# Edits at the CDR2 and CDR3 interface of a nanobody against the extended synaptotagmin-1 C2 domain

The target is a C2 domain of extended synaptotagmin-1 from *Rattus norvegicus*.

Target sequence: PLGQVKLTVWYHSDEQKLISIIHSCRALRQNGRDLPDPYVSVLLLPDKNRGTKRKTSQKKRTLNPEFNERFEWDLPLDGTLRRKLDVSVKSNSSFMSRERELLGKVQLDLAEIDLSQGAAQWY

Starting binder, a nanobody numbered sequentially along the chain: EVQLVESGGGLVQAGGFLRLSCELRGSTFENKAMAWFRQAPGKEREFVAGMGLLPLYLEFVKGRFTISRDNAKSTVYLQMSSLKPEDTAIYFCARTRSGGLSIRRLNNYYWGRGTQVTVSS

Here is the predicted structure of the unmutated complex.
């Protein structure tokens, strides 16, 4: 089975912000003998001017990285509900390669989830 | 049996104020998510504001409406200010049946009978 990512996502109406915390991943796949150096890339789709992309720091040689990194997007709730949060777990290959390897991906339809709770969940 | 009783509607001039109330009866209040929706003549019922752990508001209410709850009275409120004629509608109180607050899924709620809000110019 594919790995999982633990995150929160909620909307803060007073600040007009969508907020997500990327907590950790678990049980990421290992392609080949080397452990990956994972990071998580998030963006809102559609991403008109490529201004929504955010990335965690990279963790070295692990299938179970912990990040606990917070990201924010300034937009109204109406706009938020028309978008999806695209969460991709990637790795820069172990040393000399510049190729990025996708380890997992999930898209969250922001209109289908409860943005009022702020509880962490595995996806 | 779940019962939602709205009150506080009425006729008000543009720029005015109203405070809608909704009391939950016949069920435990147990921190269930509550919401206000509205429906103008000829239009579909639309989300206005909701209260799970945190409040949610659609942008058209930005700064004009405030949702709050009083757990001791099993009551949720919608404080409405700076009212405009386009706010004229029947306002419905709603409580989630299961799960969390949903803006799209109208069948996720128990509904009140609604209270009319009319804003004259």
């Amino acid at each position: 089975p594919l790995g999982q990512v633990k995150l929160t996502v909620w909307y803060h109406s007073d600040e007009q912000k969508l907020i997500s915390i990327i907590h950790s991943c678990r049980a990421l796949r290992q392609n080949g003998r080397d452990l990956p150096d994972p990071y998580v890339s998030v963006l809102l789709l559609p991403d008109k001017n490529r201004g929504t992309k955010r990335k965690t720091s990279q963790k070295k040689r692990t299938l179970n990285p912990e990040f606990n990194e917070r990201f924010e997007w300034d937009l109204p709730l109406d706009g938020t509900l028309r978008r999806k949060l695209d969460v991709s777990v990637k790795s820069n290959s172990s040393f000399m390669s510049r190729e990025r390897e996708l380890l997992g991906k999930v898209q969250l339809d922001l209109a289908e989830i409860d943005l009022s709770q702020g509880a962490a969940q595995w996806y | 049996e779940v019962q939602l009783v709205e009150s506080g509607g009425g006729l008000v001039q543009a720029g005015g104020f109203l405070r809608l109330s909704c009391e939950l009866r016949g069920s435990t209040f147990e921190n269930k998510a509550m919401a206000w929706f509205r429906q103008a003549p000829g239009k579909e019922r639309e989300f206005v504001a909701g209260m799970g752990l945190l409040p949610l508001y659609l942008e058209f209410v930005k700064g004009r409406f405030t949702i709050s709850r009083d757990n001791a009275k099993s009551t949720v409120y919608l404080q409405m200010s700076s009212l405009k004629p386009e706010d004229t509608a029947i306002y419905f109180c709603a409580r989630t049946r299961s799960g969390g607050l949903s803006i799209r899924r109208l069948n996720n709620y128990y509904w009140g009978r609604g209270t009319q809000v009319t804003v004259s110019s």

Structures and binding changes alike were predicted by computation, and no measurement has confirmed them.

## The CDR2 turn and the arms of CDR3

Step 1 combined L53D in the binder's CDR2 with G100H in its CDR3. Introducing the pair was predicted to give tighter binding than the starting design, and both edits were carried forward. Leu53 had paired backbone to backbone with the target's Ser116 and lain against Gln117. Asp53 kept both contacts, and its side chain added a hydrogen bond to the backbone of Gly118. His100 gained hydrogen bonds to the target's Asp114 and Gln117, where Gly100 had made only marginal contact with Asp114. The binder's Arg104 lost its salt bridge with Asp109. The new polar contacts probably helped, but the two edits were not separated.

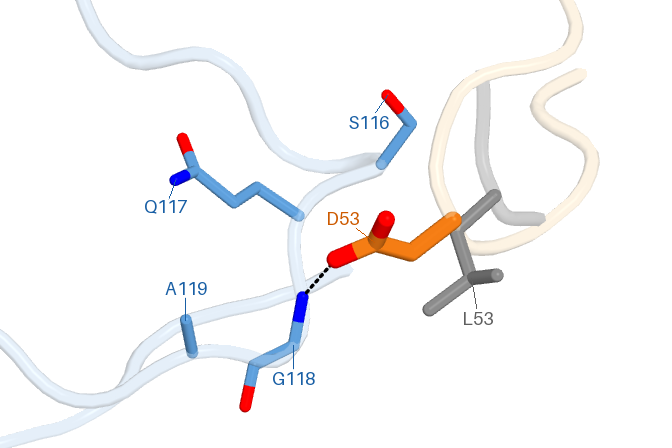
Close-up of L53D, with the old side chain in gray, the new one in orange and the target's Ser116, Gln117, Gly118 and Ala119 in blue. Dashes in these pictures mark polar contacts in a single prediction; the description keeps to bonds found in a majority of the models.

Step 2 combined L56R in CDR2 with I103T in CDR3. The variant looked like a far worse binder than the current lead in the predictions, and neither edit was kept. Leu56 had been in contact with the target's Tyr11, Leu77 and Leu115, and Ile103 with Leu81. The new contacts could not be modelled reliably. A likely reason is that a charged arginine was poorly suited to the largely nonpolar surroundings of position 56, though I103T may have contributed.

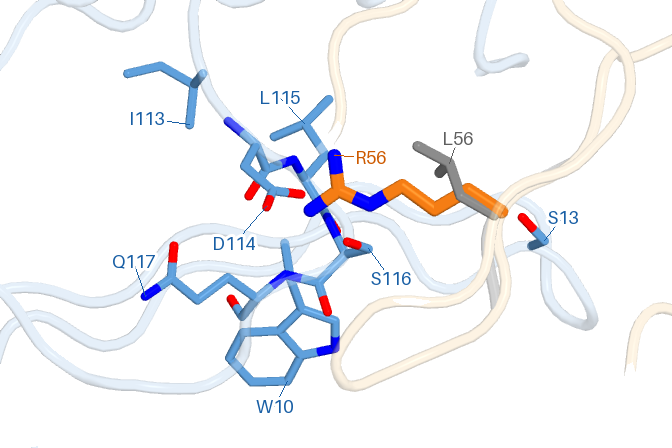
Close-up of L56R, laid onto the earlier design's pose, near the target's Trp10, Leu115 and Ser116.

Step 3 combined D53L, which restored the original CDR2 leucine, with R105N in CDR3. Predicted recognition of the target was poorer than in the current lead, so Asp53 and Arg105 stayed. Asp53 had supplied the side-chain hydrogen bond to Gly118, and Arg105 a salt bridge with the target's Glu112. Leucine cannot form the first and uncharged asparagine cannot form the second, which may explain the loss. The variant's own contacts remained uncertain.

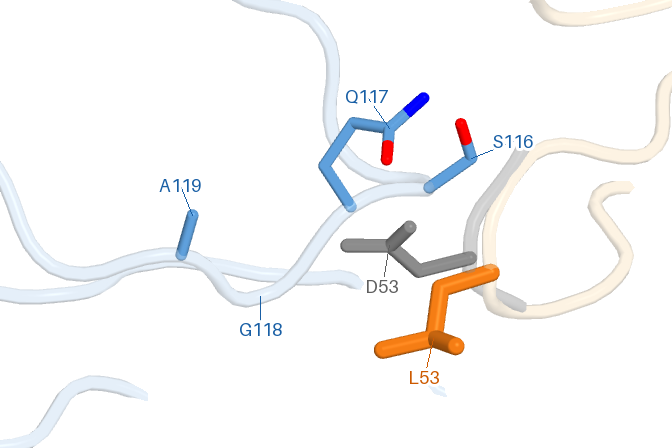
Close-up of D53L beside the target's Ser116, Gln117, Gly118 and Ala119.

## The CDR2 strand and its contacts with Ser13, Leu77 and Asp78

Step 4 combined G52S and L58E, both in CDR2. Introducing them was predicted to give tighter binding, and both joined the current lead. Gly52 had made only slight contact with the target's Ser116. Ser52 formed side-chain hydrogen bonds to Asp114 and Ser116, a backbone hydrogen bond to Ser116, and contacts with Ser116 and Gln117. Glu58 gave up most of Leu58's contact with the target's Leu77, while neighboring Glu59 gained contact with Leu77 and a hydrogen bond to its backbone. His100 lost its hydrogen bond to Asp114. Serine's hydroxyl, absent from glycine, plausibly contributed, but the share of each edit is unknown.

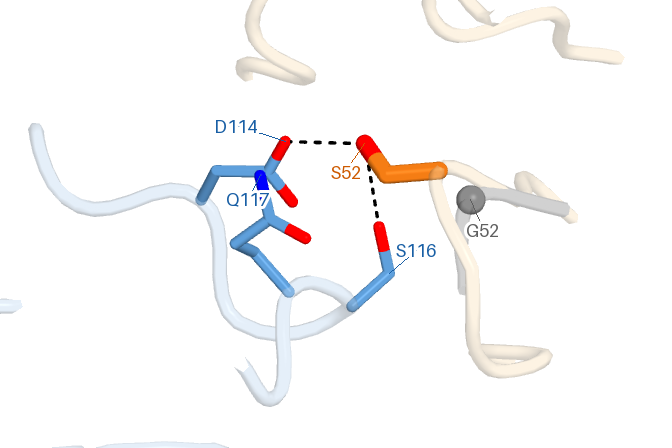
Close-up of G52S beside the target's Asp114, Ser116 and Gln117.

Step 5 combined D53E in CDR2 with L101A in CDR3. By prediction, the variant looked like a far worse binder than the current lead, which was left unchanged. Asp53 had bonded to the backbones of Ser116 and Gly118. Leu101 had used its backbone to hydrogen-bond the target's Asp114 and its side chain to contact the same residue. Glutamate keeps the negative charge of aspartate, so charge alone does not explain the result; its extra length or the smaller alanine at 101 may have mattered. No reliable picture of the new contacts emerged.

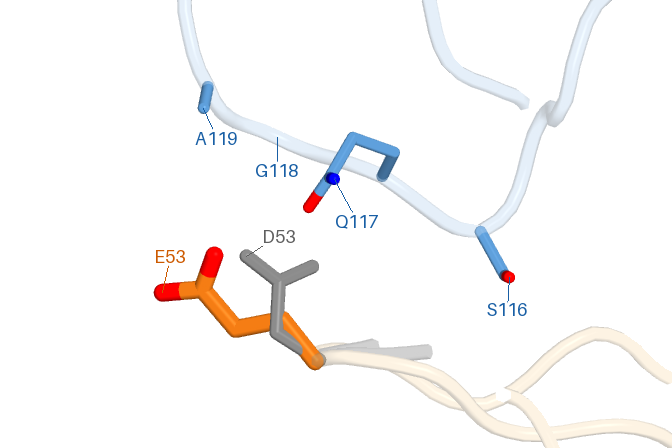
Close-up of D53E, laid onto the earlier design's pose, beside the target's Ser116, Gln117, Gly118 and Ala119.

Step 6 combined Y57W and E59D in CDR2. Predicted recognition of the target was far poorer than in the current lead, and both edits were dropped. Tyr57 had rested against the target's Ser13 and hydrogen-bonded to it through its own backbone. Glu59 had touched Pro76 and Leu77, with its side chain reaching the backbones of Leu77 and Asp78. Aspartate is shorter and tryptophan bulkier, so either change in size may have disturbed the fit. The variant's contacts were not resolved with confidence.

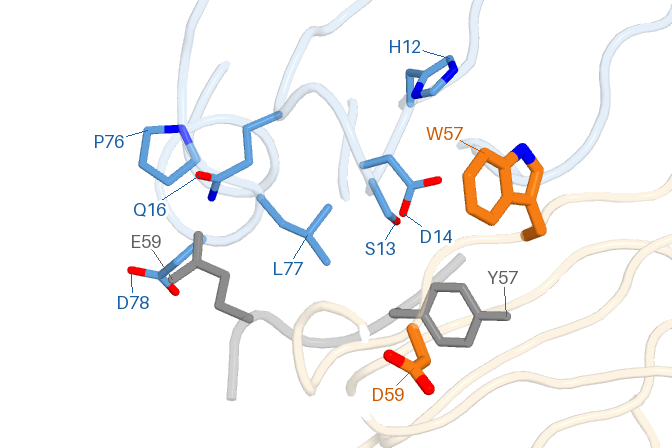
Close-up of Y57W and E59D, laid onto the earlier design's pose, near the target's Ser13, Pro76, Leu77 and Asp78.

Step 7 combined S52N in CDR2 with R105F in CDR3. Introducing the pair was predicted to give far looser binding, and the current lead stood. Ser52 had bonded to the target's Asp114 and Ser116, and Arg105 had held its salt bridge with Glu112. Phenylalanine has no charge with which to keep that bridge, a probable cost. Asparagine is still polar, so its part in the loss is less clear.

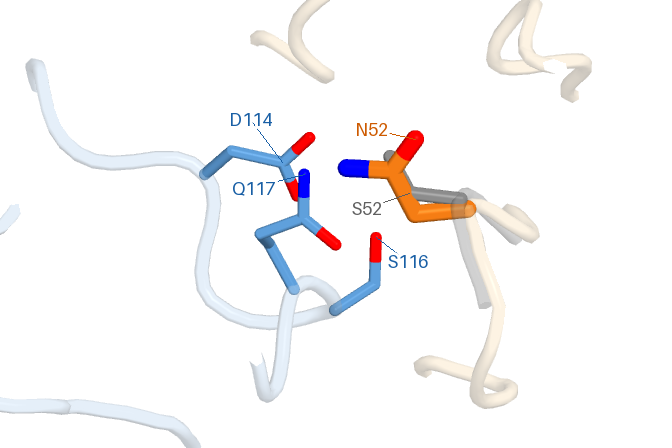
Close-up of S52N, laid onto the earlier design's pose, beside the target's Asp114, Ser116 and Gln117.

## The base and tip of CDR3, with CDR2 position 53

Step 8 combined R97S and H100G, both in CDR3. The variant looked like a better binder than the current lead in the predictions, and both edits were carried forward. Residue 97 had no lasting contact with the target before or after. His100 had lain against the target's Asp114, whereas Gly100, the original residue, only grazed it. The contacts do not explain the gain.

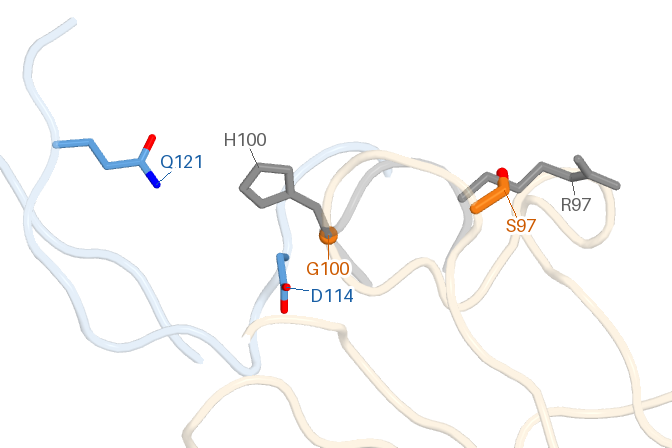
Close-up of R97S and H100G, with the target's Asp114 and Gln121 drawn.

Step 9 combined D53L in CDR2 with R104S in CDR3. Predicted recognition of the target was far poorer than in the current lead, so neither edit was kept. Leu53 retained the backbone pairing with Ser116 and the contact with Gln117 but lost the hydrogen bond to Gly118, a likely cost. Arg104 had by then only brushed the target's Leu81, and Ser104 only brushed Ala111. Glu59 exchanged its bond to the Leu77 backbone for one to the target's Gln16.

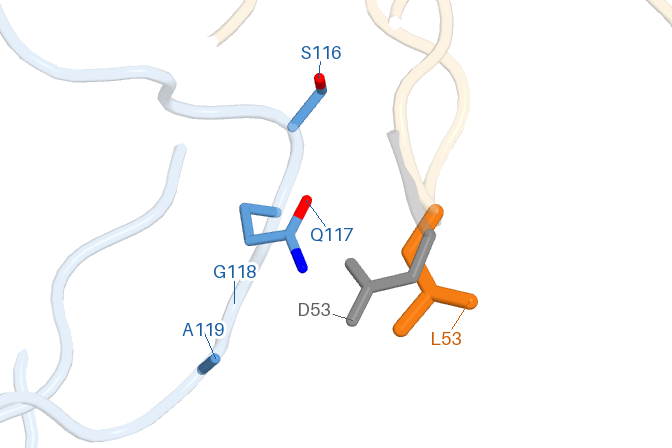
Close-up of D53L beside the target's Ser116, Gln117, Gly118 and Ala119.

## The CDR2 core and the CDR3 arginines

Step 10 combined L56M and Y57D in CDR2. Introducing them was predicted to give far looser binding, and the current lead was retained. Leu56 had touched the target's Tyr11, Leu77 and Leu115, and Tyr57 had met Ser13. Methionine is also nonpolar, so polarity cannot account for any loss at 56. Replacing an aromatic ring with a small charged group at 57 may have cost more. The altered contacts could not be placed reliably.

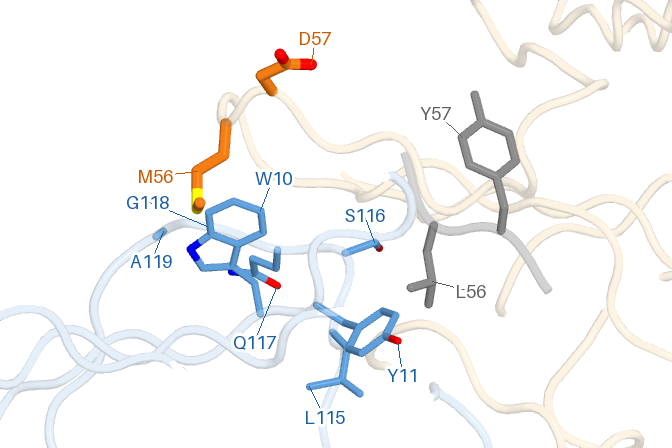
Close-up of L56M and Y57D, laid onto the earlier design's pose, near the target's Trp10, Tyr11, Leu115 and Ser116.

Step 11 combined S52K and L56W in CDR2. By prediction, the variant looked like a far worse binder than the current lead, and both edits were rejected. Ser52's hydrogen bonds to Asp114 and Ser116 and Leu56's nonpolar contacts were both put at risk. Both replacements are much larger than the originals, so crowding is a plausible cause, although the new arrangement was uncertain.

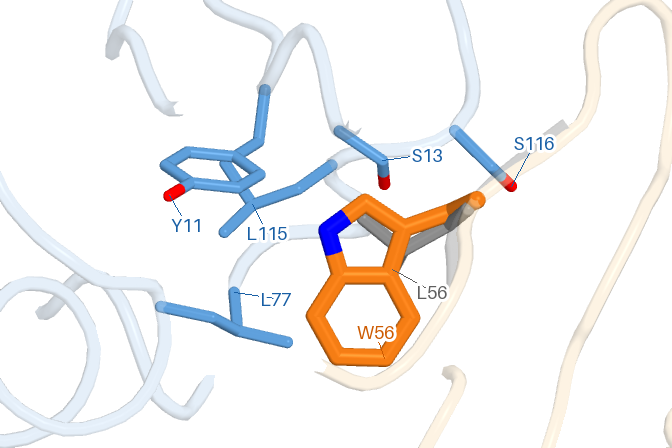
Close-up of L56W, laid onto the earlier design's pose, near the target's Tyr11, Leu77 and Leu115.

Step 12 combined D53L in CDR2 with R104P in CDR3. Predicted recognition of the target was far poorer than in the current lead, which kept Asp53 and Arg104. Leu53 preserved only the backbone pairing with Ser116, losing contact with Gln117 and the bond to Gly118. Pro104 gained contact with the target's Ala111, and the binder's Phe47 reached Leu77. These nonpolar gains apparently did not compensate.

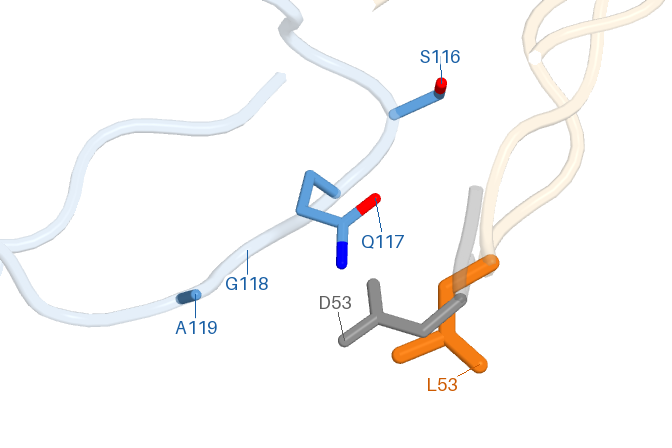
Close-up of D53L beside the target's Ser116, Gln117, Gly118 and Ala119.

Step 13 combined D53L and R105N, the pair from step 3, now on the newer lead. Introducing it was predicted to give looser binding, and the lead did not change. The hydrogen bond to Gly118 disappeared, and Asn105 had no lasting contact in place of Arg105's salt bridge with Glu112. Losing both polar interactions probably accounts for the result.

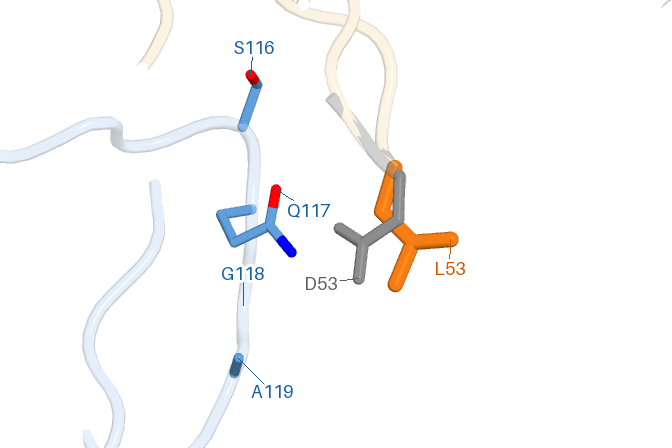
Close-up of D53L beside the target's Ser116, Gln117, Gly118 and Ala119.

Step 14 combined S52N and L56Q in CDR2. The variant looked like a far worse binder than the current lead in the predictions, and Ser52 and Leu56 remained. Glutamine is close to leucine in size but polar, which may suit the surroundings of Tyr11, Leu77 and Leu115 poorly. The new contacts were not modelled with confidence, and S52N may have added to the loss.

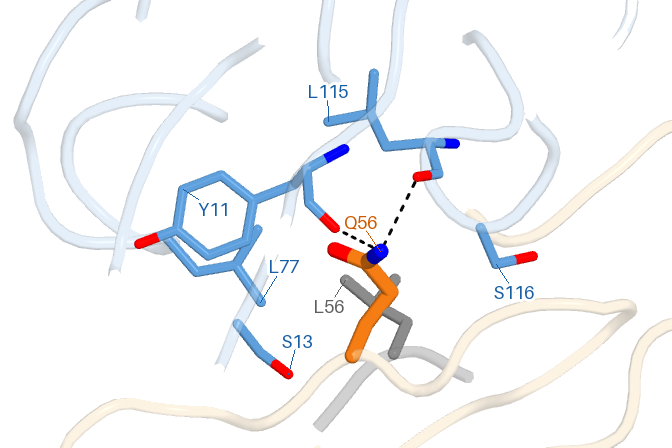
Close-up of L56Q near the target's Tyr11, Leu77 and Leu115.

Step 15 combined E58V and E59L in CDR2. Predicted recognition of the target was far poorer than in the current lead, and neither edit was adopted. Glu58 had made little contact, and Val58 made none that lasted. Leu59 lost Glu59's contacts with Pro76 and Leu77 and its bonds to the backbones of Leu77 and Asp78, leaving a faint touch on Gln16. Leucine's inability to form those bonds is a likely reason.

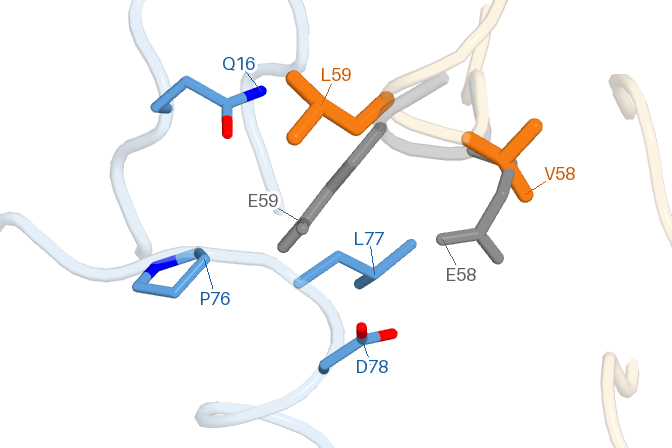
Close-up of E58V and E59L near the target's Gln16, Pro76, Leu77 and Asp78.

## The complete interface

The best design overall was the lead established in step 8, predicted to bind far better than the start. It differed from the start by G52S, L53D, L58E and R97S.

Final binder sequence: EVQLVESGGGLVQAGGFLRLSCELRGSTFENKAMAWFRQAPGKEREFVAGMSDLPLYEEFVKGRFTISRDNAKSTVYLQMSSLKPEDTAIYFCARTSSGGLSIRRLNNYYWGRGTQVTVSS

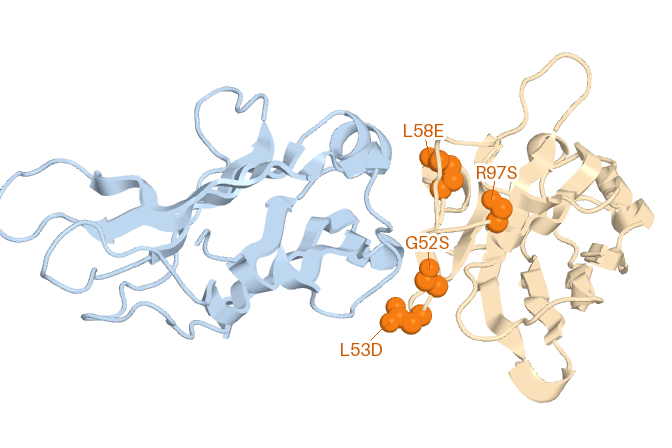
The whole final complex, with the target in pale blue, the binder in pale orange and the side chains that differ from the start as orange spheres.

## What this target wants from a binder

The predictions favor a CDR2 that meets the target's 114–118 loop with small polar groups. Aspartate at 53 has the clearest support: leucine there fared worse with every partner tried, each time without a modelled bond to Gly118. Serine at 52 suits Asp114 and Ser116, while asparagine and lysine appeared only in failed pairs.

Position 56 favors leucine against Tyr11, Leu77 and Leu115. Arginine, methionine, tryptophan and glutamine all belonged to far weaker predicted pairs, so being nonpolar may not be enough. Tyrosine at 57 and glutamate at 59 also appear worth keeping, though their replacements were never tested alone.

In CDR3, the predictions favor a positive charge at 105 facing Glu112; both uncharged replacements came with losses. Leucine at 101 and isoleucine at 103 have weaker support, from one failed pair each. Arginine at 104 touched little, yet D53L fared worse beside either change there than beside R105N, so it is best left alone. The benefits of glutamate at 58 and serine at 97 remain unexplained by their own contacts.

The main things to avoid are losing the Gly118 bond, placing charge or bulk at 56, and removing the charge at 105.